Designing a minibinder against ribonuclease VapC

A phenylalanine of the target, met by side chains from two binder helices, stands out at this site on ribonuclease VapC from Microbacterium. The rest of the site is largely helical and mixes leucines and alanines with charged side chains. The binder is 65 residues long and reaches the target mainly through its second and third helices.

Target sequence: MIVLDAGVIIALFTPGDAHHDRAKKLLADDPGPFLMHPLTVAETLVGAARVGREAEMWRALRALRVEAVDMGPDEPVLVATLRARHSLKMPDTCVLAAATHLDAPLATFDDRLGAVADQLSLRHHA

Starting binder: MPSEKELFKLAIKIVEENAKASQTKIILKFMDKLAEMGLSGYEMLKEIPVLIDIIKEYRKRKAKQ

The predicted pose of the binder on its target:
């Protein structure tokens, strides 16, 4: 069970991305599921949505065993707390909140989010 | 750019050659082939539902045998 940021999905579908092979290996080597905050899922779908293909993209992600996290009713407090403590932008704070909520490893290629996840002993190293 | 017919045949071939592999491994192998053909981003993503439908049909047929 691994929480992903949007950058992992973007790298996976961008063969020229510096992290493309790392993203493929992550999905190949771990049985999943790969969990994403609902807003992180939305972030990955925006491009497809502009051309009316968001359902197809979401279906492709679920076929790779990507799932949206049920954050529960206390999410606003959790997100506010993490944002105040770590000075992350809201998209990265949502990813961190999902990992914290699930007590699950967080996979990211972003150095700033990765450093915060390391500090909290949540970073997935692959 | 590969035609829809070429991509459909590729998807069938990948499924047949990897019939016992997990759906994730089949998808990743298909994506490698699409990348070799120069596809990325949405061009790659739009072909994955076709592959998924082929996997489901193949497995449905095998379950009846």
């Amino acid at each position: 069970m691994i929480v992903l940021d949007a950058g992992v999905i973007i790298a996976l579908f961008t063969p020229g991305d510096a992290h493309h092979d790392r993203a493929k290996k992550l999905l190949a080597d771990d049985p999943g599921p790969f969990l994403m905050h609902p807003l992180t899922v939305a972030e990955t779908l925006v491009g497809a949505a502009r051309v009316g293909r968001e359902a197809e993209m979401w279906r492709a992600l679920r076929a790779l065993r990507v799932e949206a996290v049920d954050m529960g009713p206390d999410e606003p407090v959790l997100v506010a707390t993490l944002r105040a403590r770590h000075s992350l932008k809201m998209p990265d704070t949502c990813v961190l909140a999902a990992a914290t909520h699930l007590d699950a490893p967080l996979a990211t290629f972003d150095d700033r989010l990765g450093a915060v996840a390391d500090q909290l002993s949540l970073r997935h190293h692959a | 750019m590969p035609s829809e017919k070429e991509l459909f045949k590729l998807a069938i071939k990948i499924v047949e050659e990897n019939a016992k592999a997990s759906q994730t491994k089949i998808i990743l192998k298909f994506m490698d082939k699409l990348a070799e053909m120069g596809l990325s981003g949405y061009e790659m993503l739009k072909e994955i539902p076709v592959l998924i439908d082929i996997i489901k049909e193949y497995r449905k047929r095998k379950a009846k045998q």

Nothing here is measured in a lab: the structures are predictions, and each effect is judged by computation. Every candidate is made from the current lead, initially the starting binder, and compared with it.

Gln23Phe, in binder helix 2, has a negative predicted effect. The glutamine forms a hydrogen bond with the backbone of target Ala63, while the phenylalanine finds no lasting contact. Giving up that bond for nothing in return probably explains the loss, and the starting binder remains the current lead.

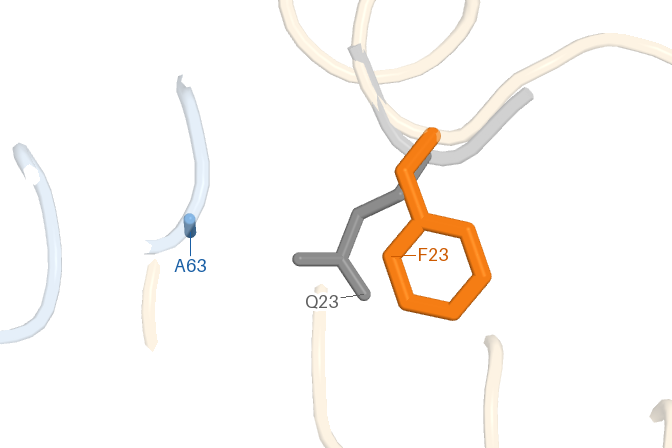
Gln23Phe beside target Ala63, with the old side chain in gray, the new one in orange and the target in blue. The close-ups each come from a single predicted structure, whose polar contacts are dashed; a bond that most other predictions lack is treated as absent in the text.

With Leu28Gly, the modelled interaction gets much weaker. The binder's leucine rests against target Leu27 and Ala28, whereas the glycine variant cannot be placed with confidence. Glycine removes a hydrophobic side chain and tends to loosen helices, and either could be responsible. Leucine stays.

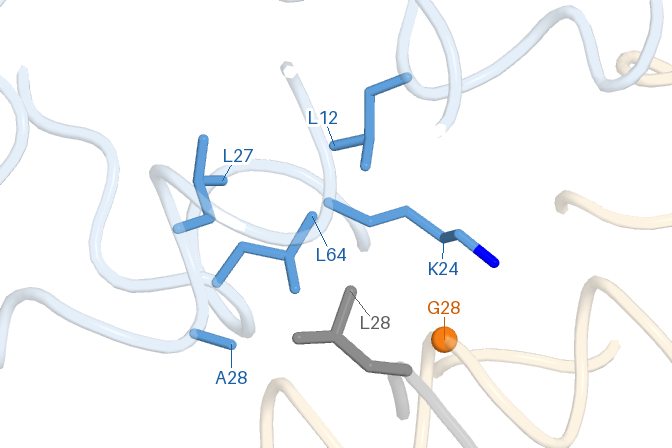
Leu28Gly among target Leu12, Lys24, Leu27, Ala28 and Leu64.

For Gln23Trp, the predicted effect is negative. No reliable arrangement emerges for this candidate, so its contacts cannot be read. As with phenylalanine, a plausible cause is that a bulky ring fails to replace the glutamine's hydrogen bond to target Ala63. The mutation is dropped.

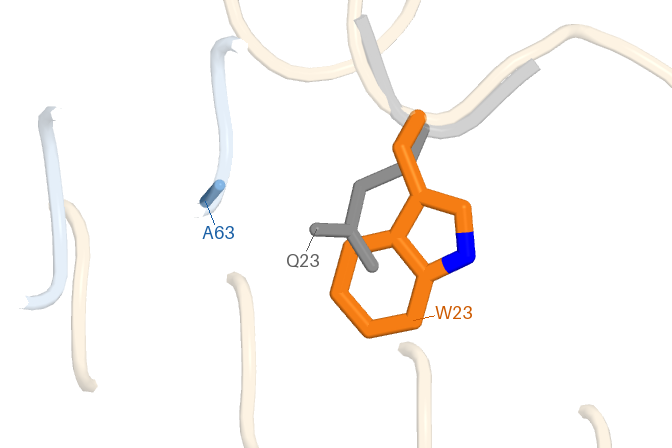
Gln23Trp beside target Ala63.

Tyr42Phe, in binder helix 3, leaves the modelled interaction about the same. The tyrosine lies against target Arg53 and hydrogen bonds to it. Without the hydroxyl, the ring settles on target Gly47, Ala48 and Val51. Binder Thr24 gains a contact with target Leu27, while binder Ser40, Gly41 and Met44 lose theirs around target Phe13 and Pro15. Gains and losses seem to cancel, and the current lead is unchanged.

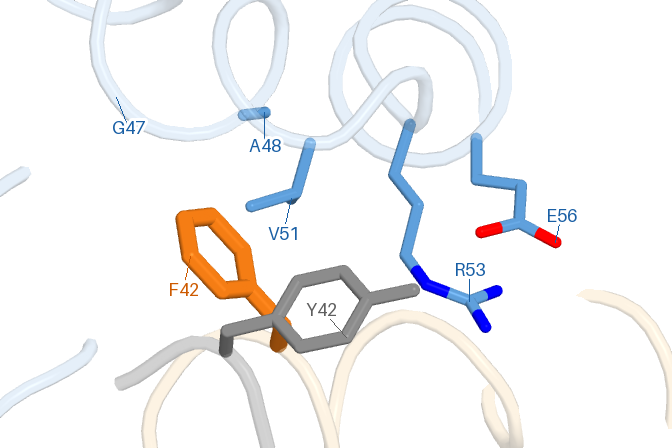
Tyr42Phe with target Gly47, Ala48, Val51, Arg53 and Glu56.

Tyr42Ile + Lys46Glu makes the modelled interaction stronger. Binder position 42 leaves target Arg53 for the nonpolar Ala48 and Val51. At position 46, where lysine has no regular partner, glutamate forms a salt bridge with that arginine. Some contacts with target Leu12, Phe13 and Pro15 are lost. The pair may succeed by serving both the nonpolar patch and the charge, though neither mutation is tested alone. This candidate becomes the current lead.

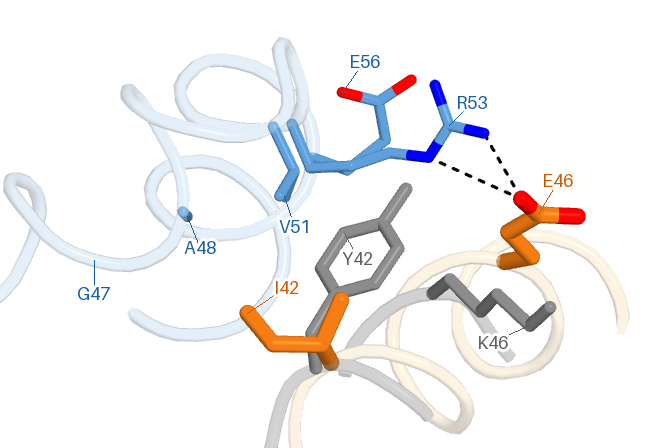
Tyr42Ile + Lys46Glu with target Ala48, Val51, Arg53 and Glu56.

The predicted effect of Ile48Val is negative. Both side chains touch target Ala60, and binder Met44 even gains a contact with target Pro15, so the contacts do not explain the result. Valine, one carbon smaller, may simply fill the space less well. Isoleucine is retained.

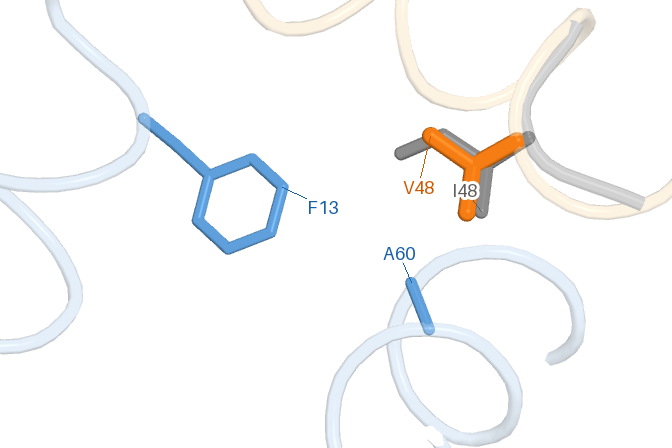
Ile48Val with target Phe13 and Ala60.

Lys56Glu has a positive predicted effect. The binder's lysine has no stable contact in the current lead, although in the starting binder it sits near the similarly charged target Arg59. The glutamate only grazes that arginine, while binder Ile52 comes to lie against it and binder Pro49 meets target Glu56. A more suitable charge near the arginine is the likely benefit, and the mutation is carried forward.

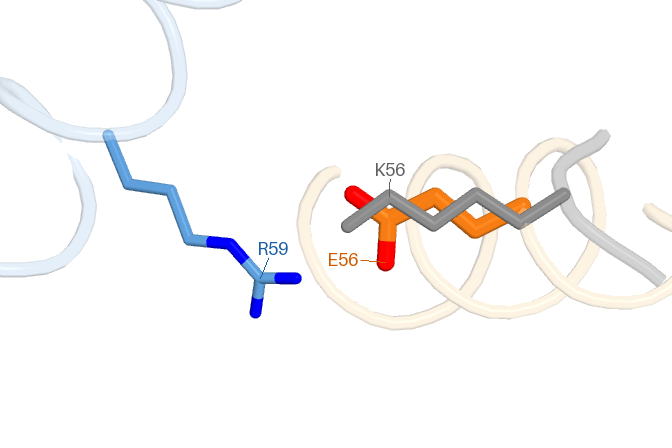
Lys56Glu beside target Arg59.

Lys25Trp + Ile27Leu makes the modelled interaction much weaker. Tryptophan, like lysine, only brushes target Ala28, and leucine keeps the isoleucine's contacts with target Ala63 and Leu64. Elsewhere, contacts appear with target Leu12, Phe13 and Lys24, and one with target Glu56 disappears. These shifts do not account for so large a loss or show which mutation causes it. Neither is kept.

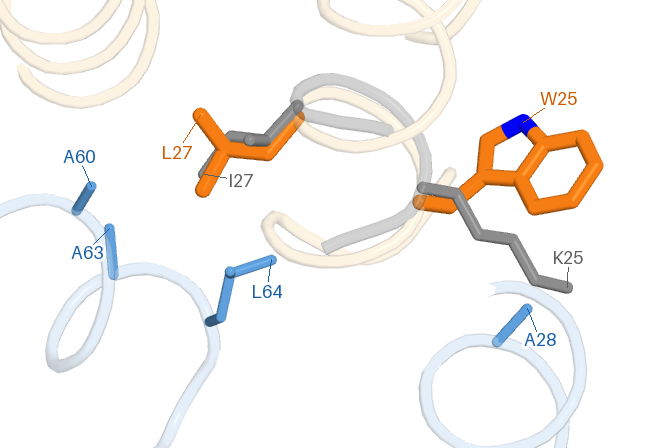
Lys25Trp + Ile27Leu with target Ala28, Ala60, Ala63 and Leu64.

For Gln23Ile + Ala35Tyr, the predicted effect is strongly negative. The isoleucine side chain cannot hydrogen bond to target Ala63 and hardly reaches it. Tyrosine sits on target Pro15, as alanine does. The lost bond fits the earlier results at binder position 23, but the added bulk at position 35 may also matter. The current lead stands.

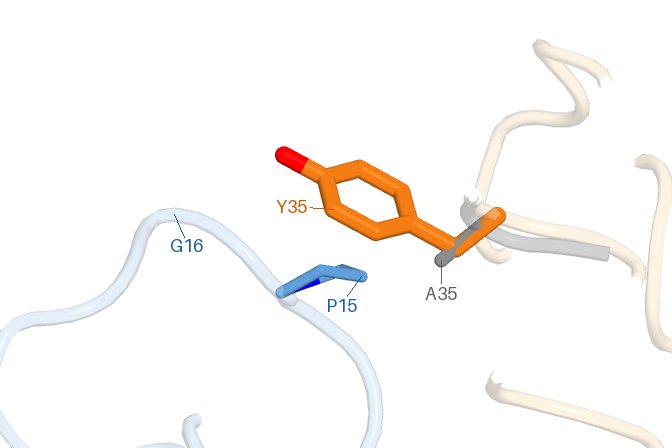
Ala35Tyr beside target Pro15 and Gly16.

With Leu28Phe + Pro49Arg, the modelled interaction gets weaker. Phenylalanine keeps the leucine's contacts with target Leu27 and Ala28 and adds target Leu12, Lys24 and Leu64. Arginine, however, replaces a proline resting on target Glu56 and brings a positive charge close to target Arg59. Among other shifts, binder Glu46 loses its salt bridge and binder Ile48 and Ile52 lose packing. Repulsion may outweigh the ring's wider reach, but the two effects are not separated. Both mutations are discarded.

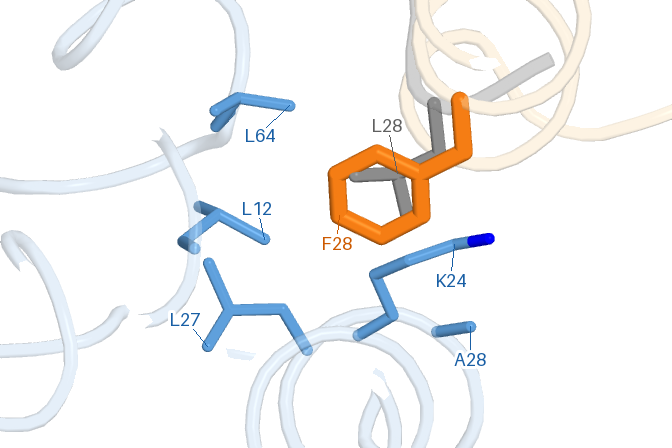
Leu28Phe among target Leu12, Lys24, Leu27, Ala28 and Leu64.

Pro49Asn gives a stronger modelled interaction. Asparagine still lies against target Glu56 and now hydrogen bonds to its backbone, while both its side chain and its own backbone bond to target Arg59. Contacts with target Leu12 and Pro15 return, as does the backbone hydrogen bond between binder Gly41 and target Phe13. The new polar bonds probably help, and removing a proline may also relax helix 3. This is the new current lead.

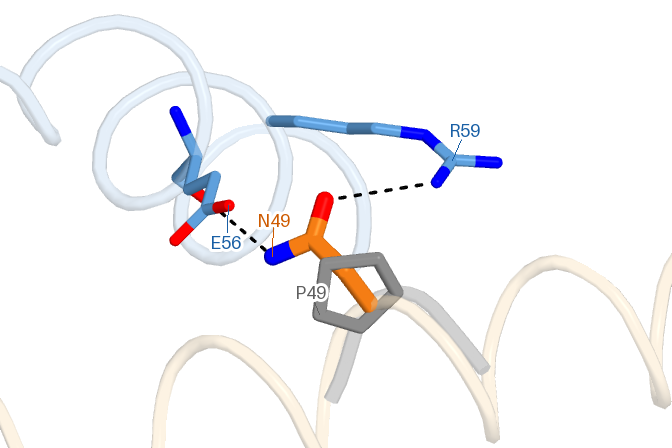
Pro49Asn with target Glu56 and Arg59.

The predicted effect of Ile52Asp is roughly neutral. Isoleucine lies against target Arg59 and Ala63, and aspartate keeps the alanine contact while forming a salt bridge with the arginine. New contacts appear with target Ala28, Arg53 and Leu64, but those just regained at target Leu12, Phe13 and Pro15 go again. It looks like an even trade, and isoleucine stays.

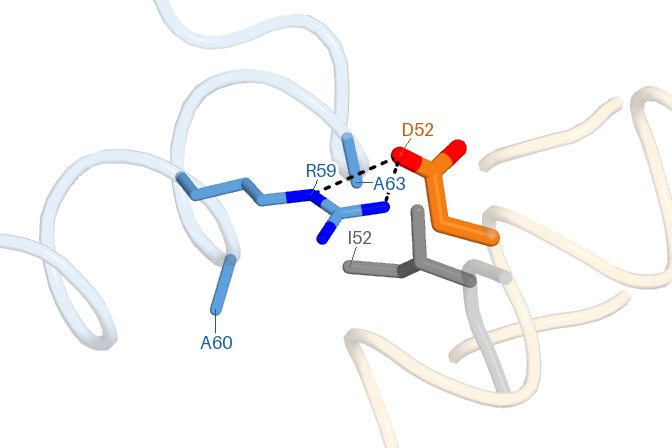
Ile52Asp with target Arg59, Ala60 and Ala63.

Leu28Tyr + Met31Leu has a strongly negative predicted effect. Binder Leu28 spans target Leu27, Ala28 and Leu64, but tyrosine reaches only Ala28. At binder position 31, leucine keeps target Leu12 and exchanges target Phe13 for Lys24. Binder Ile48 also loses target Ala60. Poorer hydrophobic fit is a reasonable reading, despite new contacts from binder Gln23 and Met44, though neither mutation can be blamed alone. The pair is set aside.

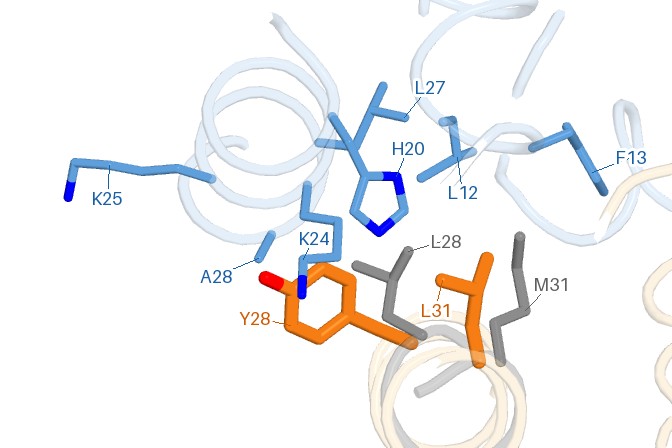
Leu28Tyr + Met31Leu with target Leu12, Phe13, Lys24, Leu27 and Ala28.

With Asn49Arg, the modelled interaction gets weaker. The asparagine's hydrogen bonds to target Glu56 and Arg59 vanish, and the arginine finds no consistent partner. Target Arg59 also loses its packing with binder Ile52 and the salt bridge it has by now with binder Glu56. Gains at target Arg53 and Leu64 apparently cannot compensate. A long, positive side chain seems ill suited here, and asparagine remains.

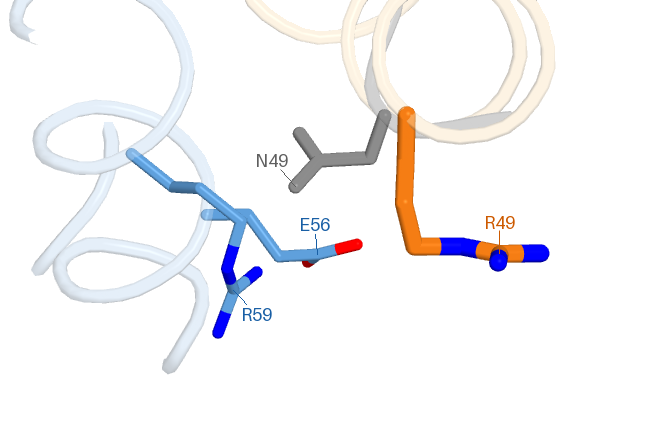
Asn49Arg with target Glu56 and Arg59.

For Thr24Ala + Leu45Ile, the predicted effect is positive. Binder position 24 shifts from target Leu27 to Leu64, and position 45 keeps target Met57 while adding target Glu56. Binder Glu46 recovers its salt bridge with target Arg53, and binder Ile48 reaches target Phe13. Binder Gln23 now touches target Ala63 without the hydrogen bond, and contacts from binder Ser40 to target Pro15 and binder Ile42 to target Ala48 are lost. The helices may seat better overall, but the credit cannot be divided. Both mutations enter the current lead.

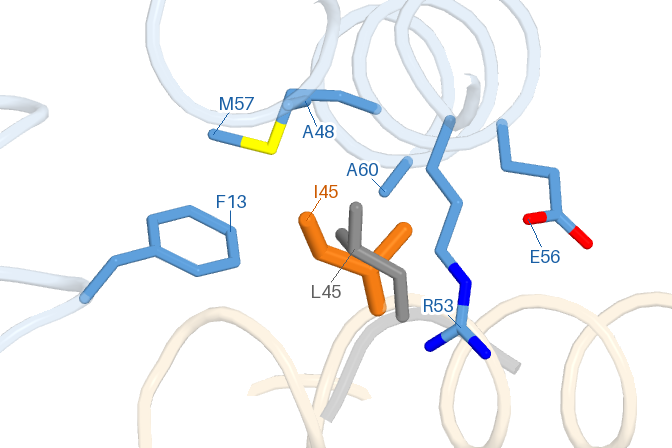
Leu45Ile with target Phe13, Ala48, Arg53, Glu56, Met57 and Ala60.

Ile45Arg makes the modelled interaction much weaker. Arginine still touches target Met57 but trades target Glu56 for Ala48, and it forms no salt bridge. The likely cost is a long, charged side chain left unpaired in a spot that accepts leucine and isoleucine. The mutation is not kept.

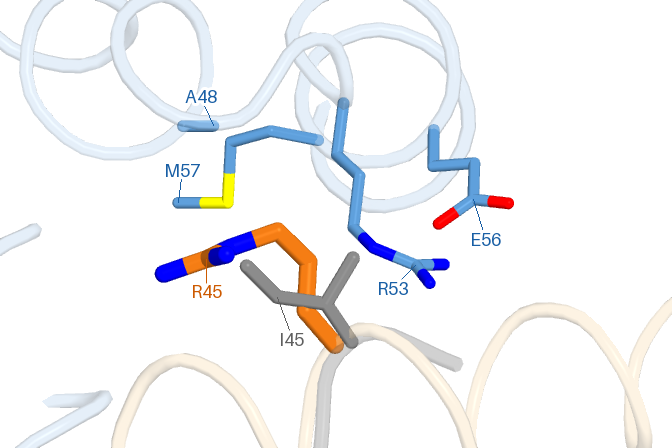
Ile45Arg with target Ala48, Arg53, Glu56 and Met57.

Asn49Asp leaves the modelled interaction essentially unchanged. Aspartate forms a salt bridge with target Arg59, but it loses the hydrogen bond to the backbone of target Glu56 and puts a negative charge beside that glutamate. Attraction and repulsion plausibly balance, and the current lead keeps asparagine.

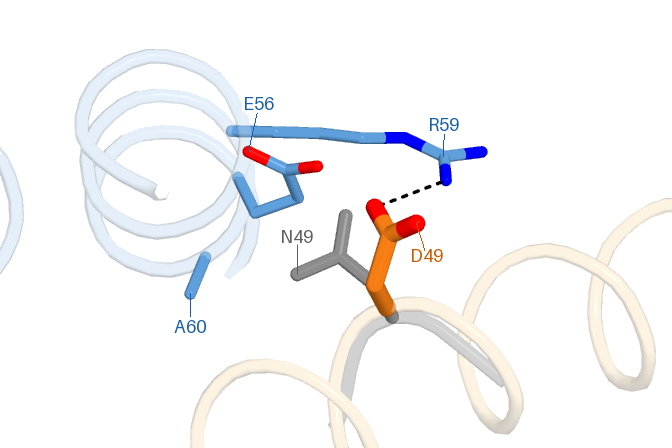
Asn49Asp with target Glu56, Arg59 and Ala60.

The best design overall carries Thr24Ala + Tyr42Ile + Leu45Ile + Lys46Glu + Pro49Asn + Lys56Glu. Its modelled interaction is much stronger than that of the starting binder, and its interface is predicted with confidence.

Final binder: MPSEKELFKLAIKIVEENAKASQAKIILKFMDKLAEMGLSGIEMIEEINVLIDIIEEYRKRKAKQ

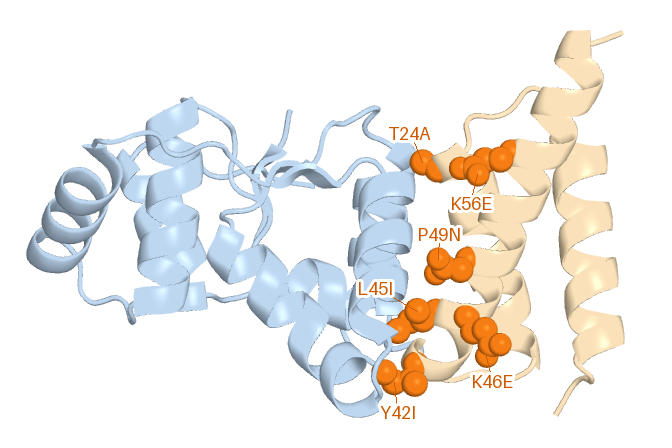
The final complex, with the target in pale blue, the binder in pale orange and the side chains that differ from the start as orange spheres.

The predictions favor a binder with a well-fitted hydrophobic face. On helix 2, binder Ala24, Ile27, Leu28 and Met31 cover target Leu12, Phe13, Leu27, Ala28, Ala63 and Leu64, flanked by glutamine at position 23 and by Asp32, which pairs with target Lys24. On helix 3, isoleucines at 42, 45 and 48 meet target Val51, Met57, Phe13 and Ala60, and binder Gly41 bonds to the backbone of target Phe13. Near the target's arginines, the predictions favor acidic or hydrogen-bonding side chains: binder Glu46 for target Arg53, and binder Asn49, Asp53 and Glu56 for target Arg59. Aspartate is tolerated at 49 or 52 without a clear gain.

The changes to avoid in the binder, by the same predictions, are aromatic rings at 23, glycine at 28, the smaller valine at 48, and arginine at 45 or 49. Aromatics at 25, 28 and 35, isoleucine at 23, and leucine at 27 or 31 also deserve caution, although each is seen only as half of an unfavorable pair.